# Designing a minibinder against PaaE

The target is the bacterial ring-1,2-phenylacetyl-CoA epoxidase subunit PaaE.

Target sequence: MLKNATLVVTLDGQMTTIDWKADELLLDALQAAGLNPPYSCRSGSCGACICTVESGDVEMRHNEVLDETDLAAGLVLACQSVARSSQVTVIF

Starting binder: DERERHINNGKRYANMLRNRGIEVKDEREWEETLEVKGREYPVRFLSWTYPSGERRAVPIAAKDKPGMLNLPEDASLEEIKEAARERILR

This is the structural model for those sequences.
Amino acid sequence: MLKNATLVVTLDGQMTTIDWKADELLLDALQAAGLNPPYSCRSGSCGACICTVESGDVEMRHNEVLDETDLAAGLVLACQSVARSSQVTVIF
Amino acid sequence: DERERHINNGKRYANMLRNRGIEVKDEREWEETLEVKGREYPVRFLSWTYPSGERRAVPIAAKDKPGMLNLPEDASLEEIKEAARERILR
């Protein structure tokens, strides 16, 4: 059922393609690939790790920061996001 | 660089909304001292108004020091947000 996703991420103007493991948090996938995205709390409470989903779907485990307007605009928390589509594109 | 990084992280939120076509208005920054666990913390807030007319304020820094993304051991951002809740108008 769950397969690895293809993650395309733009961070500091650089585009990187990463294998995103099933049930792996987006922040963990980025760090495992050697990237240094912004974060702090890792608990979904601070907003330092926000990024925008350009394509694909993610699900957040916890979210105490983003409201309905933010979510409709495609903002997600990298520290709480897991992939829900085979390809996901995010921008920091 | 570290101080500028903290300021930029705080403003990333509003800038990301703008990049997604949400016209946030009346952006303001200010600082208040909050008491958490008997200690005082300077907390910088950023606020804006959504197109709906609703206002939002978020804490963007717990300290005015380098390394702000690594919150102090004795106070979490959640605890600071709880202490700030009554001061944030909606």

All structures and binding effects described here are predicted by computation, not measured.

## The binder's sheet and its surroundings

Problem 1. The starting binder receives R56V, L69S, L77Y and E78Y. Only R56, on strand 3, has steady contacts: salt bridges to target D67 and D70 and a hydrogen bond to target V65's backbone. What happens?

Solution. Predicted binding is weaker, and the variant cannot be placed reliably on the target. Removing a positive charge beside acidic residues is a plausible cause, although the other mutations may contribute. The starting design remains the parent, the best design so far.

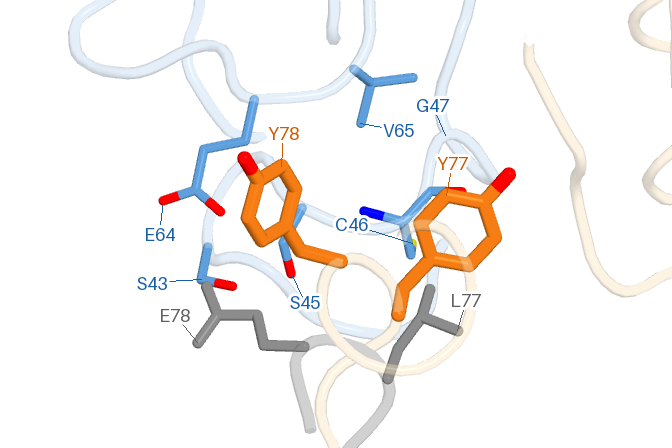
L77Y and E78Y overlaid on the parent's pose near target S43, S45, C46, G47, E64 and V65, with old side chains gray, new ones orange and target residues blue. These views use one predicted model apiece and draw its polar contacts as dashes; the text goes by what most predictions agree on, which may be fewer bonds.

Problem 2. Binder P66, on strand 4, has no lasting target contact. What does P66E do?

Solution. Predicted affinity increases, and this variant becomes the parent. E66 makes no steady contact either, but the pose shifts: binder V58 meets target V65, and binder P59 forms a backbone hydrogen bond with target G47. Removing proline's backbone constraint may help the sheet settle.

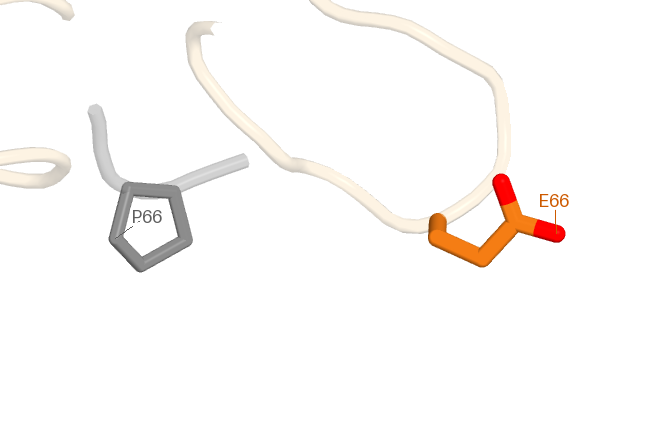
P66E, with the old binder overlaid on the new pose and no target residue close enough to draw.

Problem 3. Binder loop residue L71 only grazes target C41. Does L71T matter?

Solution. Predicted binding weakens. T71 has no steady partner, and the contacts just gained by binder V58 and P59 disappear. Leucine may support this pose indirectly.

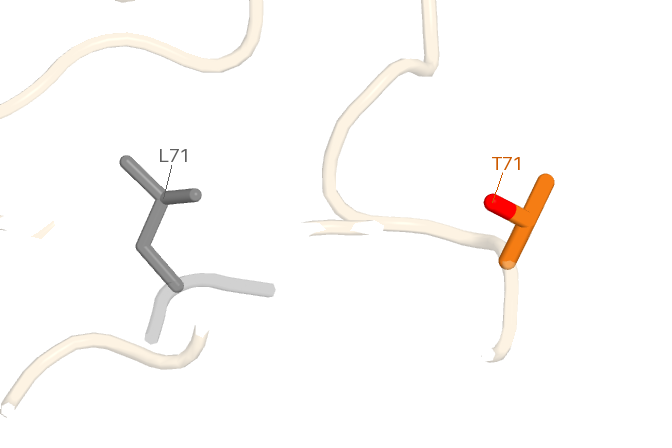
L71T, with the old binder overlaid on the new pose and no target residue within drawing range.

Problem 4. A variant combines K37N, P51A, R55K and P59M. Only P59 engages the target, resting against C46 and bonding to G47's backbone. How does it fare?

Solution. Predicted binding is stronger, and all four mutations are kept. M59 has no steady contact, but in a shifted pose binder H6, Y13 and E66 reach target C46, L66 and S40, respectively. Binder L17, R56 and V58 lose some packing. The new arrangement seems to outweigh those losses, though no single mutation can take credit.

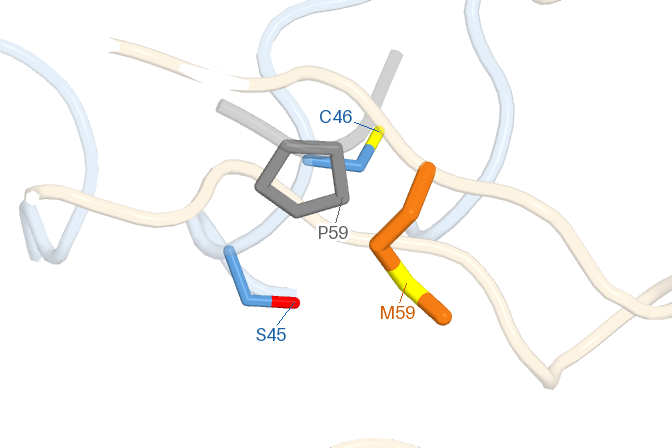
P59M beside target S45 and C46.

Problem 5. Binder E2, on helix 1, brushes target S40, while binder E73 has no steady contact. What follows from E2L with E73V?

Solution. Predicted affinity increases, giving a new parent. Neither new side chain holds the target. Binder K55 now forms salt bridges with target D67 and D70, while binder R56 releases target V65 and D70, and binder E66 loses a bond to target C41. Removing negative charge may suit this acidic target, but the contacts do not explain the rearrangement.

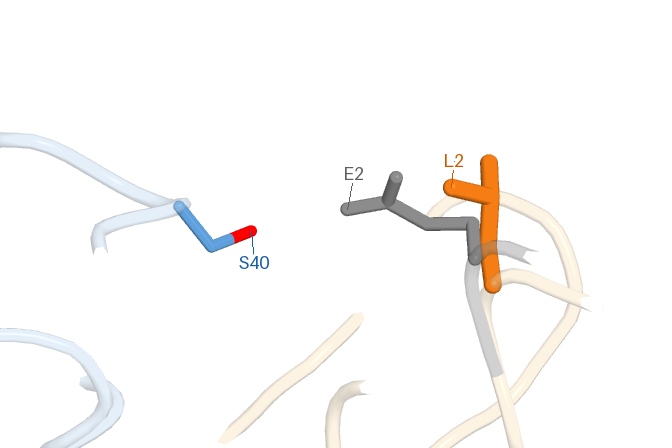
E2L beside target S40.

## The surface around target I50 and D70

Problem 6. Binder Y13, on helix 1, lies against target I50, V65 and L75 and hydrogen-bonds to target D70. Binder M68 touches target C46 and V65 and pairs backbones with target S45. What do Y13R and M68T do?

Solution. Predicted binding is much weaker. R13 keeps target I50 and forms a salt bridge with target D70, but loses the other packing. T68 retains the backbone pairing, while binder K55 loses its salt bridges. Arginine's charge probably cannot replace an aromatic ring on this nonpolar patch, although M68T may share responsibility.

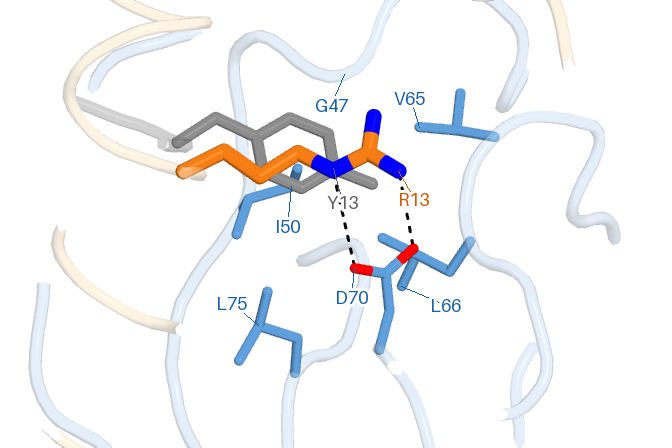
Y13R among target G47, I50, V65, L66, D70 and L75.

Problem 7. Binder I22 touches target T69 and A73. Binder Y50, on strand 2, rests on target T69 and hydrogen-bonds to target D70. How does I22L with Y50Q compare?

Solution. Predicted affinity decreases. Q50 hydrogen-bonds to target D67 and D70, and binder S52 and R56 add polar contacts. However, Q50 leaves target T69, L22 leaves target A73, and binder R12, Y13 and L17 lose packing. The added polar bonds apparently cannot offset a looser fit.

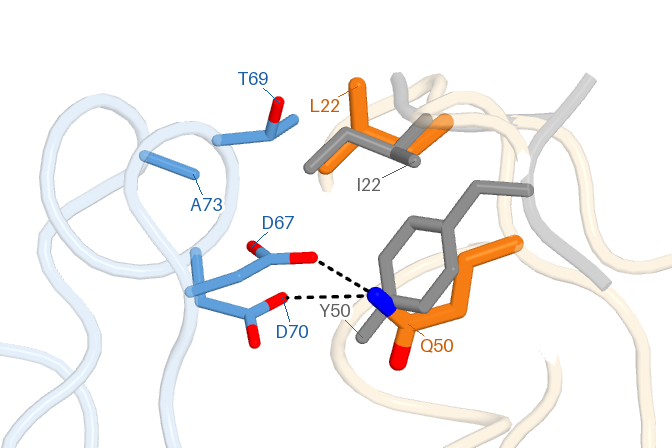
Y50Q and I22L with target D67, T69, D70 and A73.

Problem 8. Binder R5 skims target Y39, while binder Y13 spans the nonpolar patch and bonds to target D70. What is the effect of R5K with Y13L?

Solution. Predicted affinity falls sharply. K5 keeps the glancing contact, but L13 reaches only target I50. Binder R12 loses packing there, and binder K55 loses its bridge to target D70. Y13L is the likelier cause, since leucine lacks tyrosine's reach and hydroxyl.

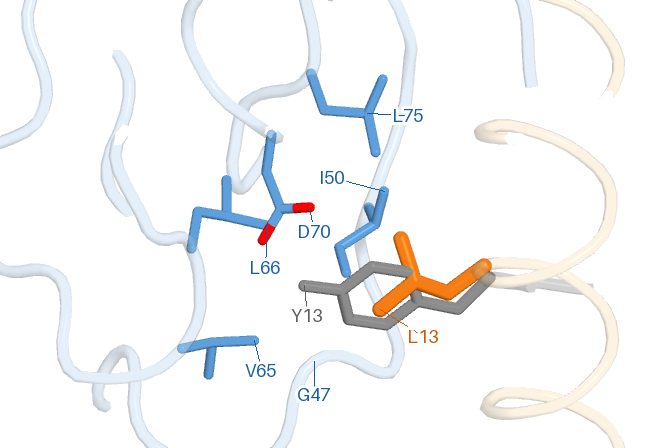
Y13L among target G47, I50, V65, L66, D70 and L75.

Problem 9. Consider R5L, R12V, K55Y and N70H. Binder R5 skims target Y39, and binder R12 bonds to the backbones of target A48 and I50. Binder K55 bridges target D67 and D70, and binder N70 bonds to target V65's backbone. What results?

Solution. Predicted binding is far weaker, with no dependable pose to inspect. Valine cannot make arginine's side-chain hydrogen bonds, and tyrosine lacks lysine's charge, so several anchors may fail together.

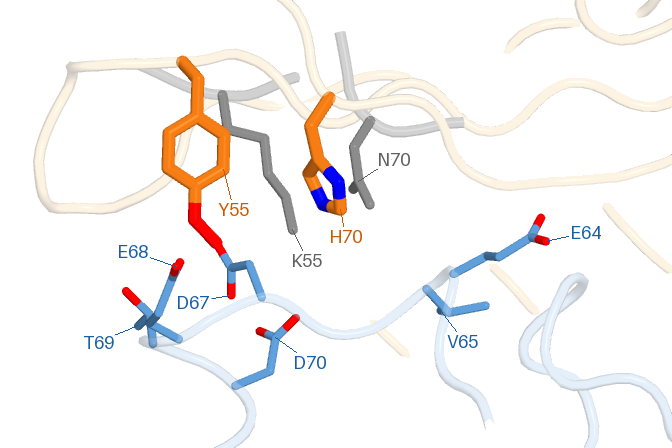
K55Y and N70H near target E64, V65, D67, E68, T69 and D70.

Problem 10. Binder R20 lies against target T52 and A73, bonds to the latter's backbone and forms a salt bridge with target E54. Binder M68 contacts target S45, C46 and V65. What about R20L with M68I?

Solution. The variant has lower predicted affinity. L20 packs against target T52, A73 and L75 without the polar bonds, and I68 keeps its packing but loses the backbone bond to target S45. Packing alone seems insufficient at one or both positions.

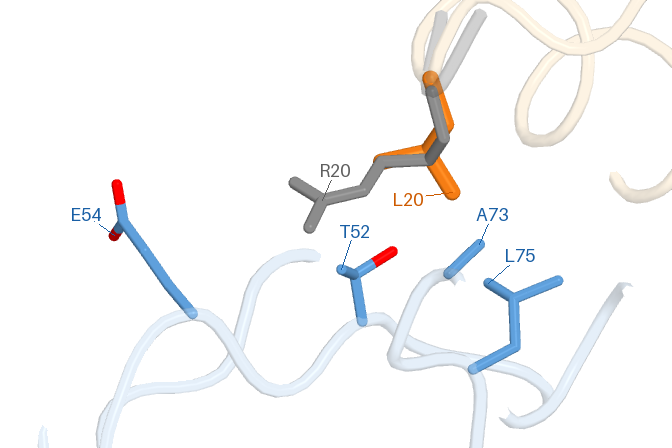
R20L with target T52, E54, A73 and L75.

## The target's loops and the adjoining patch

Problem 11. Binder N9 touches target A48, and binder R87, on helix 2, hydrogen-bonds to target S45's backbone. How do N9H and R87I affect the design?

Solution. There is a large decrease in predicted affinity. H9 still touches target A48, but I87 has no steady contact, and binder K55 loses its bridge to target D70. The missing polar bonds may be responsible, though histidine's greater bulk could also matter.

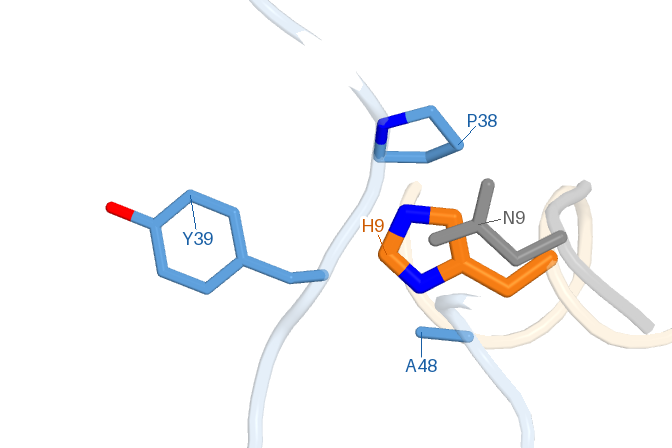
N9H near target P38, Y39 and A48.

Problem 12. Binder Y13 offers its hydroxyl to target D70, and binder R90 forms a salt bridge with target E64. What do Y13F and R90N change?

Solution. Predicted binding is weaker. F13 covers target I50, V65, L66 and L75 but lacks the hydrogen bond, and N90 loses the salt bridge. Either loss could matter. The decline is milder than in the variants carrying Y13R or Y13L, suggesting that the ring itself is useful.

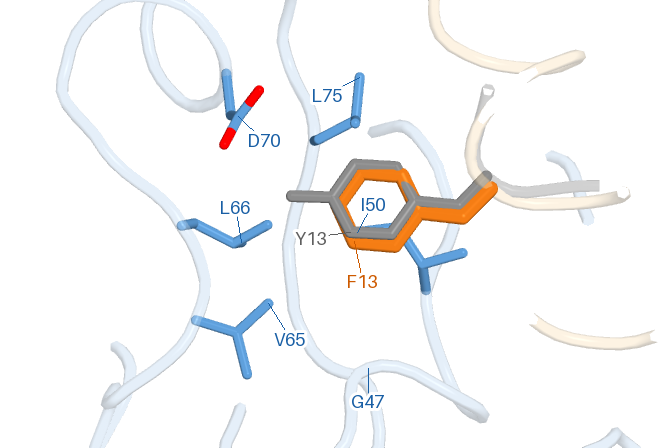
Y13F among target G47, I50, V65, L66, D70 and L75.

Problem 13. Binder K55 pairs with target D67 and D70, while binder E66 hydrogen-bonds to target S40. Where does K55Q with E66F lead?

Solution. Predicted affinity drops. Q55 has no steady contact, F66 merely brushes target S40 and C46, and binder N9 leaves target A48. Losing lysine's charge is a likely contributor, though its effect is not isolated.

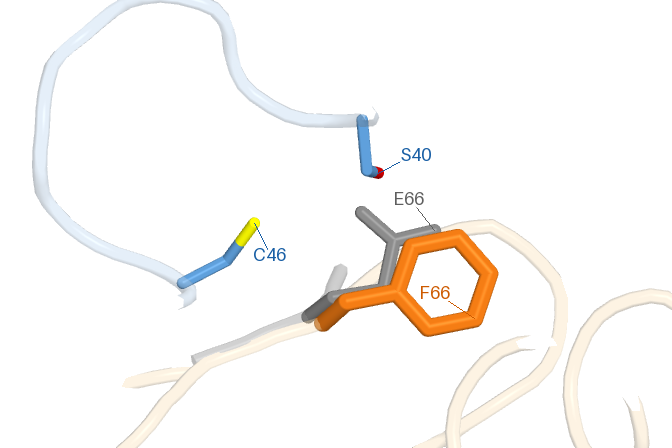
E66F beside target S40 and C46.

Problem 14. A variant carries Y13F, L17I, R20H and E66F. In the parent, these positions have partners that include target D70, L75, E54 and S40, respectively. What is the outcome?

Solution. Predicted binding weakens greatly. F13 and F66 pack without their predecessors' hydrogen bonds, and I17 touches target D70 instead of L75. H20 bonds to target T52 but loses the bridge to target E54. Binder K55 also disengages, although binder R56 picks up target D67. Accumulated polar losses probably explain the decline.

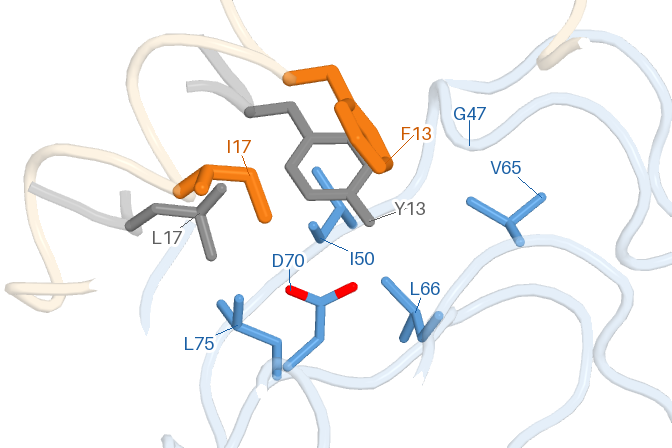
Y13F and L17I with target G47, I50, V65, L66, D70 and L75.

## Around target D67, D70 and C46

Problem 15. Binder L17 rests against target L75, and binder K55 bridges target D67 and D70. How does L17Q with K55M perform?

Solution. Predicted affinity is much lower. Q17 trades nonpolar packing for a hydrogen bond to target D70, while binder Y50 loses its own bond to that residue. M55 has no steady contact, suggesting that a long side chain without charge cannot stand in for lysine. Both mutations may contribute.

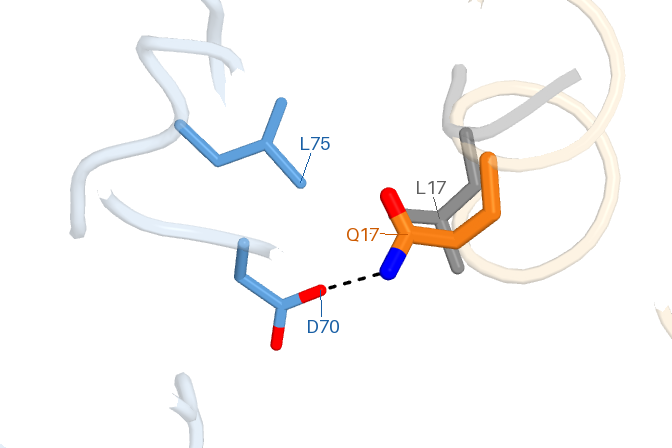
L17Q with target D70 and L75.

Problem 16. Binder Y50 contacts target T69 and D70. What does Y50Q do alone?

Solution. Predicted binding is far weaker. Q50 again bonds to target D67 and D70 and leaves target T69. Binder K55 loses its salt bridges, while binder R56 gains one to target D67. Tyrosine probably both packs and helps organize its neighbors. The same mutation costs less alongside I22L, perhaps because K55 stays engaged in that variant.

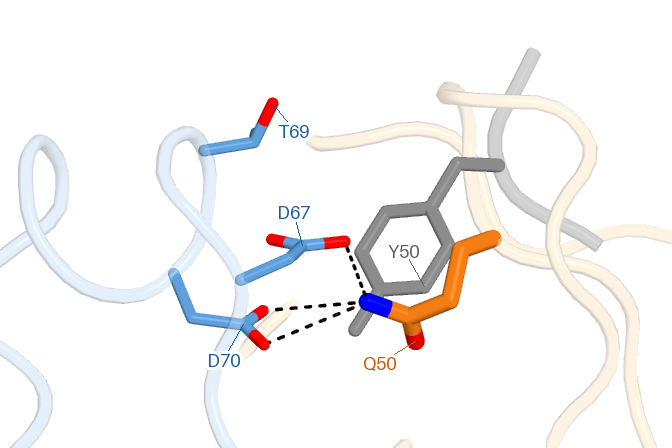
Y50Q with target D67, T69 and D70.

Problem 17. On binder strand 3, M59 grazes target C46 and I60 has no steady contact. What do M59Y and I60L do?

Solution. Predicted affinity increases, and both mutations are kept. Y59 only brushes target C46, G47 and A48, and L60 has no steady partner. Binder M68 switches its backbone bond from target S45 to C46. Binder E66 takes over from N9 against target A48 and loses its hydrogen bond to target S40. The sheet may sit better against this loop, but the contacts give no clear explanation.

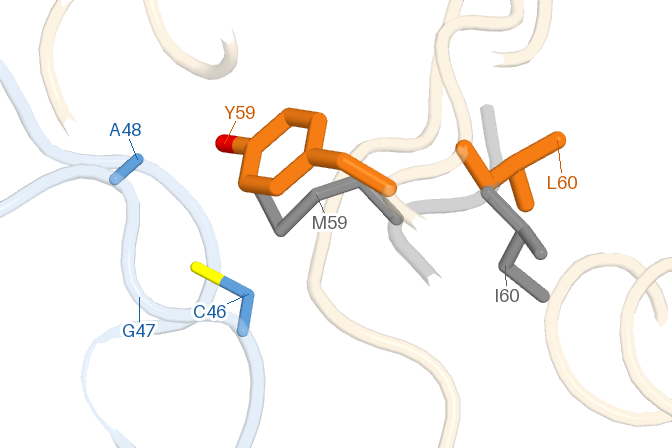
M59Y and I60L near target C46, G47 and A48.

## What PaaE wants from a binder

The best design is this last variant, carrying E2L, K37N, P51A, R55K, M59Y, I60L, P66E and E73V. Its predicted binding is far stronger than that of the starting design.

Final binder: DLRERHINNGKRYANMLRNRGIEVKDEREWEETLEVNGREYPVRFLSWTYASGEKRAVYLAAKDKEGMLNLPVDASLEEIKEAARERILR

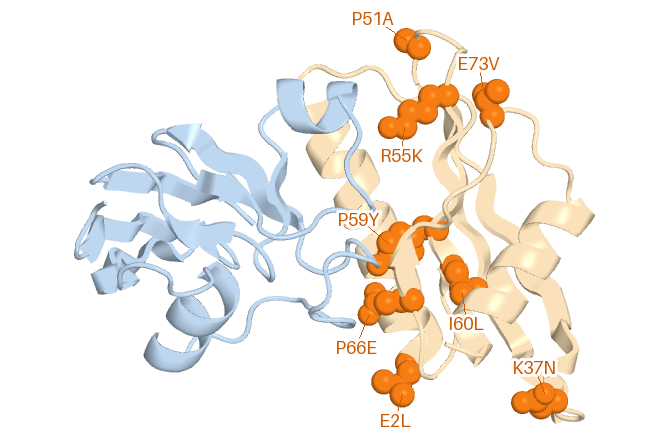
The final complex, with the target pale blue, the binder pale orange and side chains that differ from the start as orange spheres.

The predictions favor a binder helix that covers the patch around target I50, V65 and L75. Tyrosine suits binder position 13, combining ring packing with a hydrogen bond to target D70, while binder M16 and L17 supply nonpolar surface. Arginines flank them: binder R12 bonds to the target backbone, and binder R20 pairs with target E54.

Beside target D67, T69 and D70, the predictions favor tyrosine at binder position 50 and a positive charge on strand 3, finally supplied by K55. The target loop around S45 and C46 takes a backbone bond from binder M68 and hydrogen bonds from binder R87 and R90. Apart from Y50, these preferences rest on combined mutations or on modelled contacts alone.

The changes to avoid, by these predictions, are replacing the interface tyrosines, removing positive charges that engage the target, and trading close packing for extra hydrogen bonds. Gains in predicted affinity come from mutations outside the central contacts, which appear to adjust how the binder's sheet meets the target.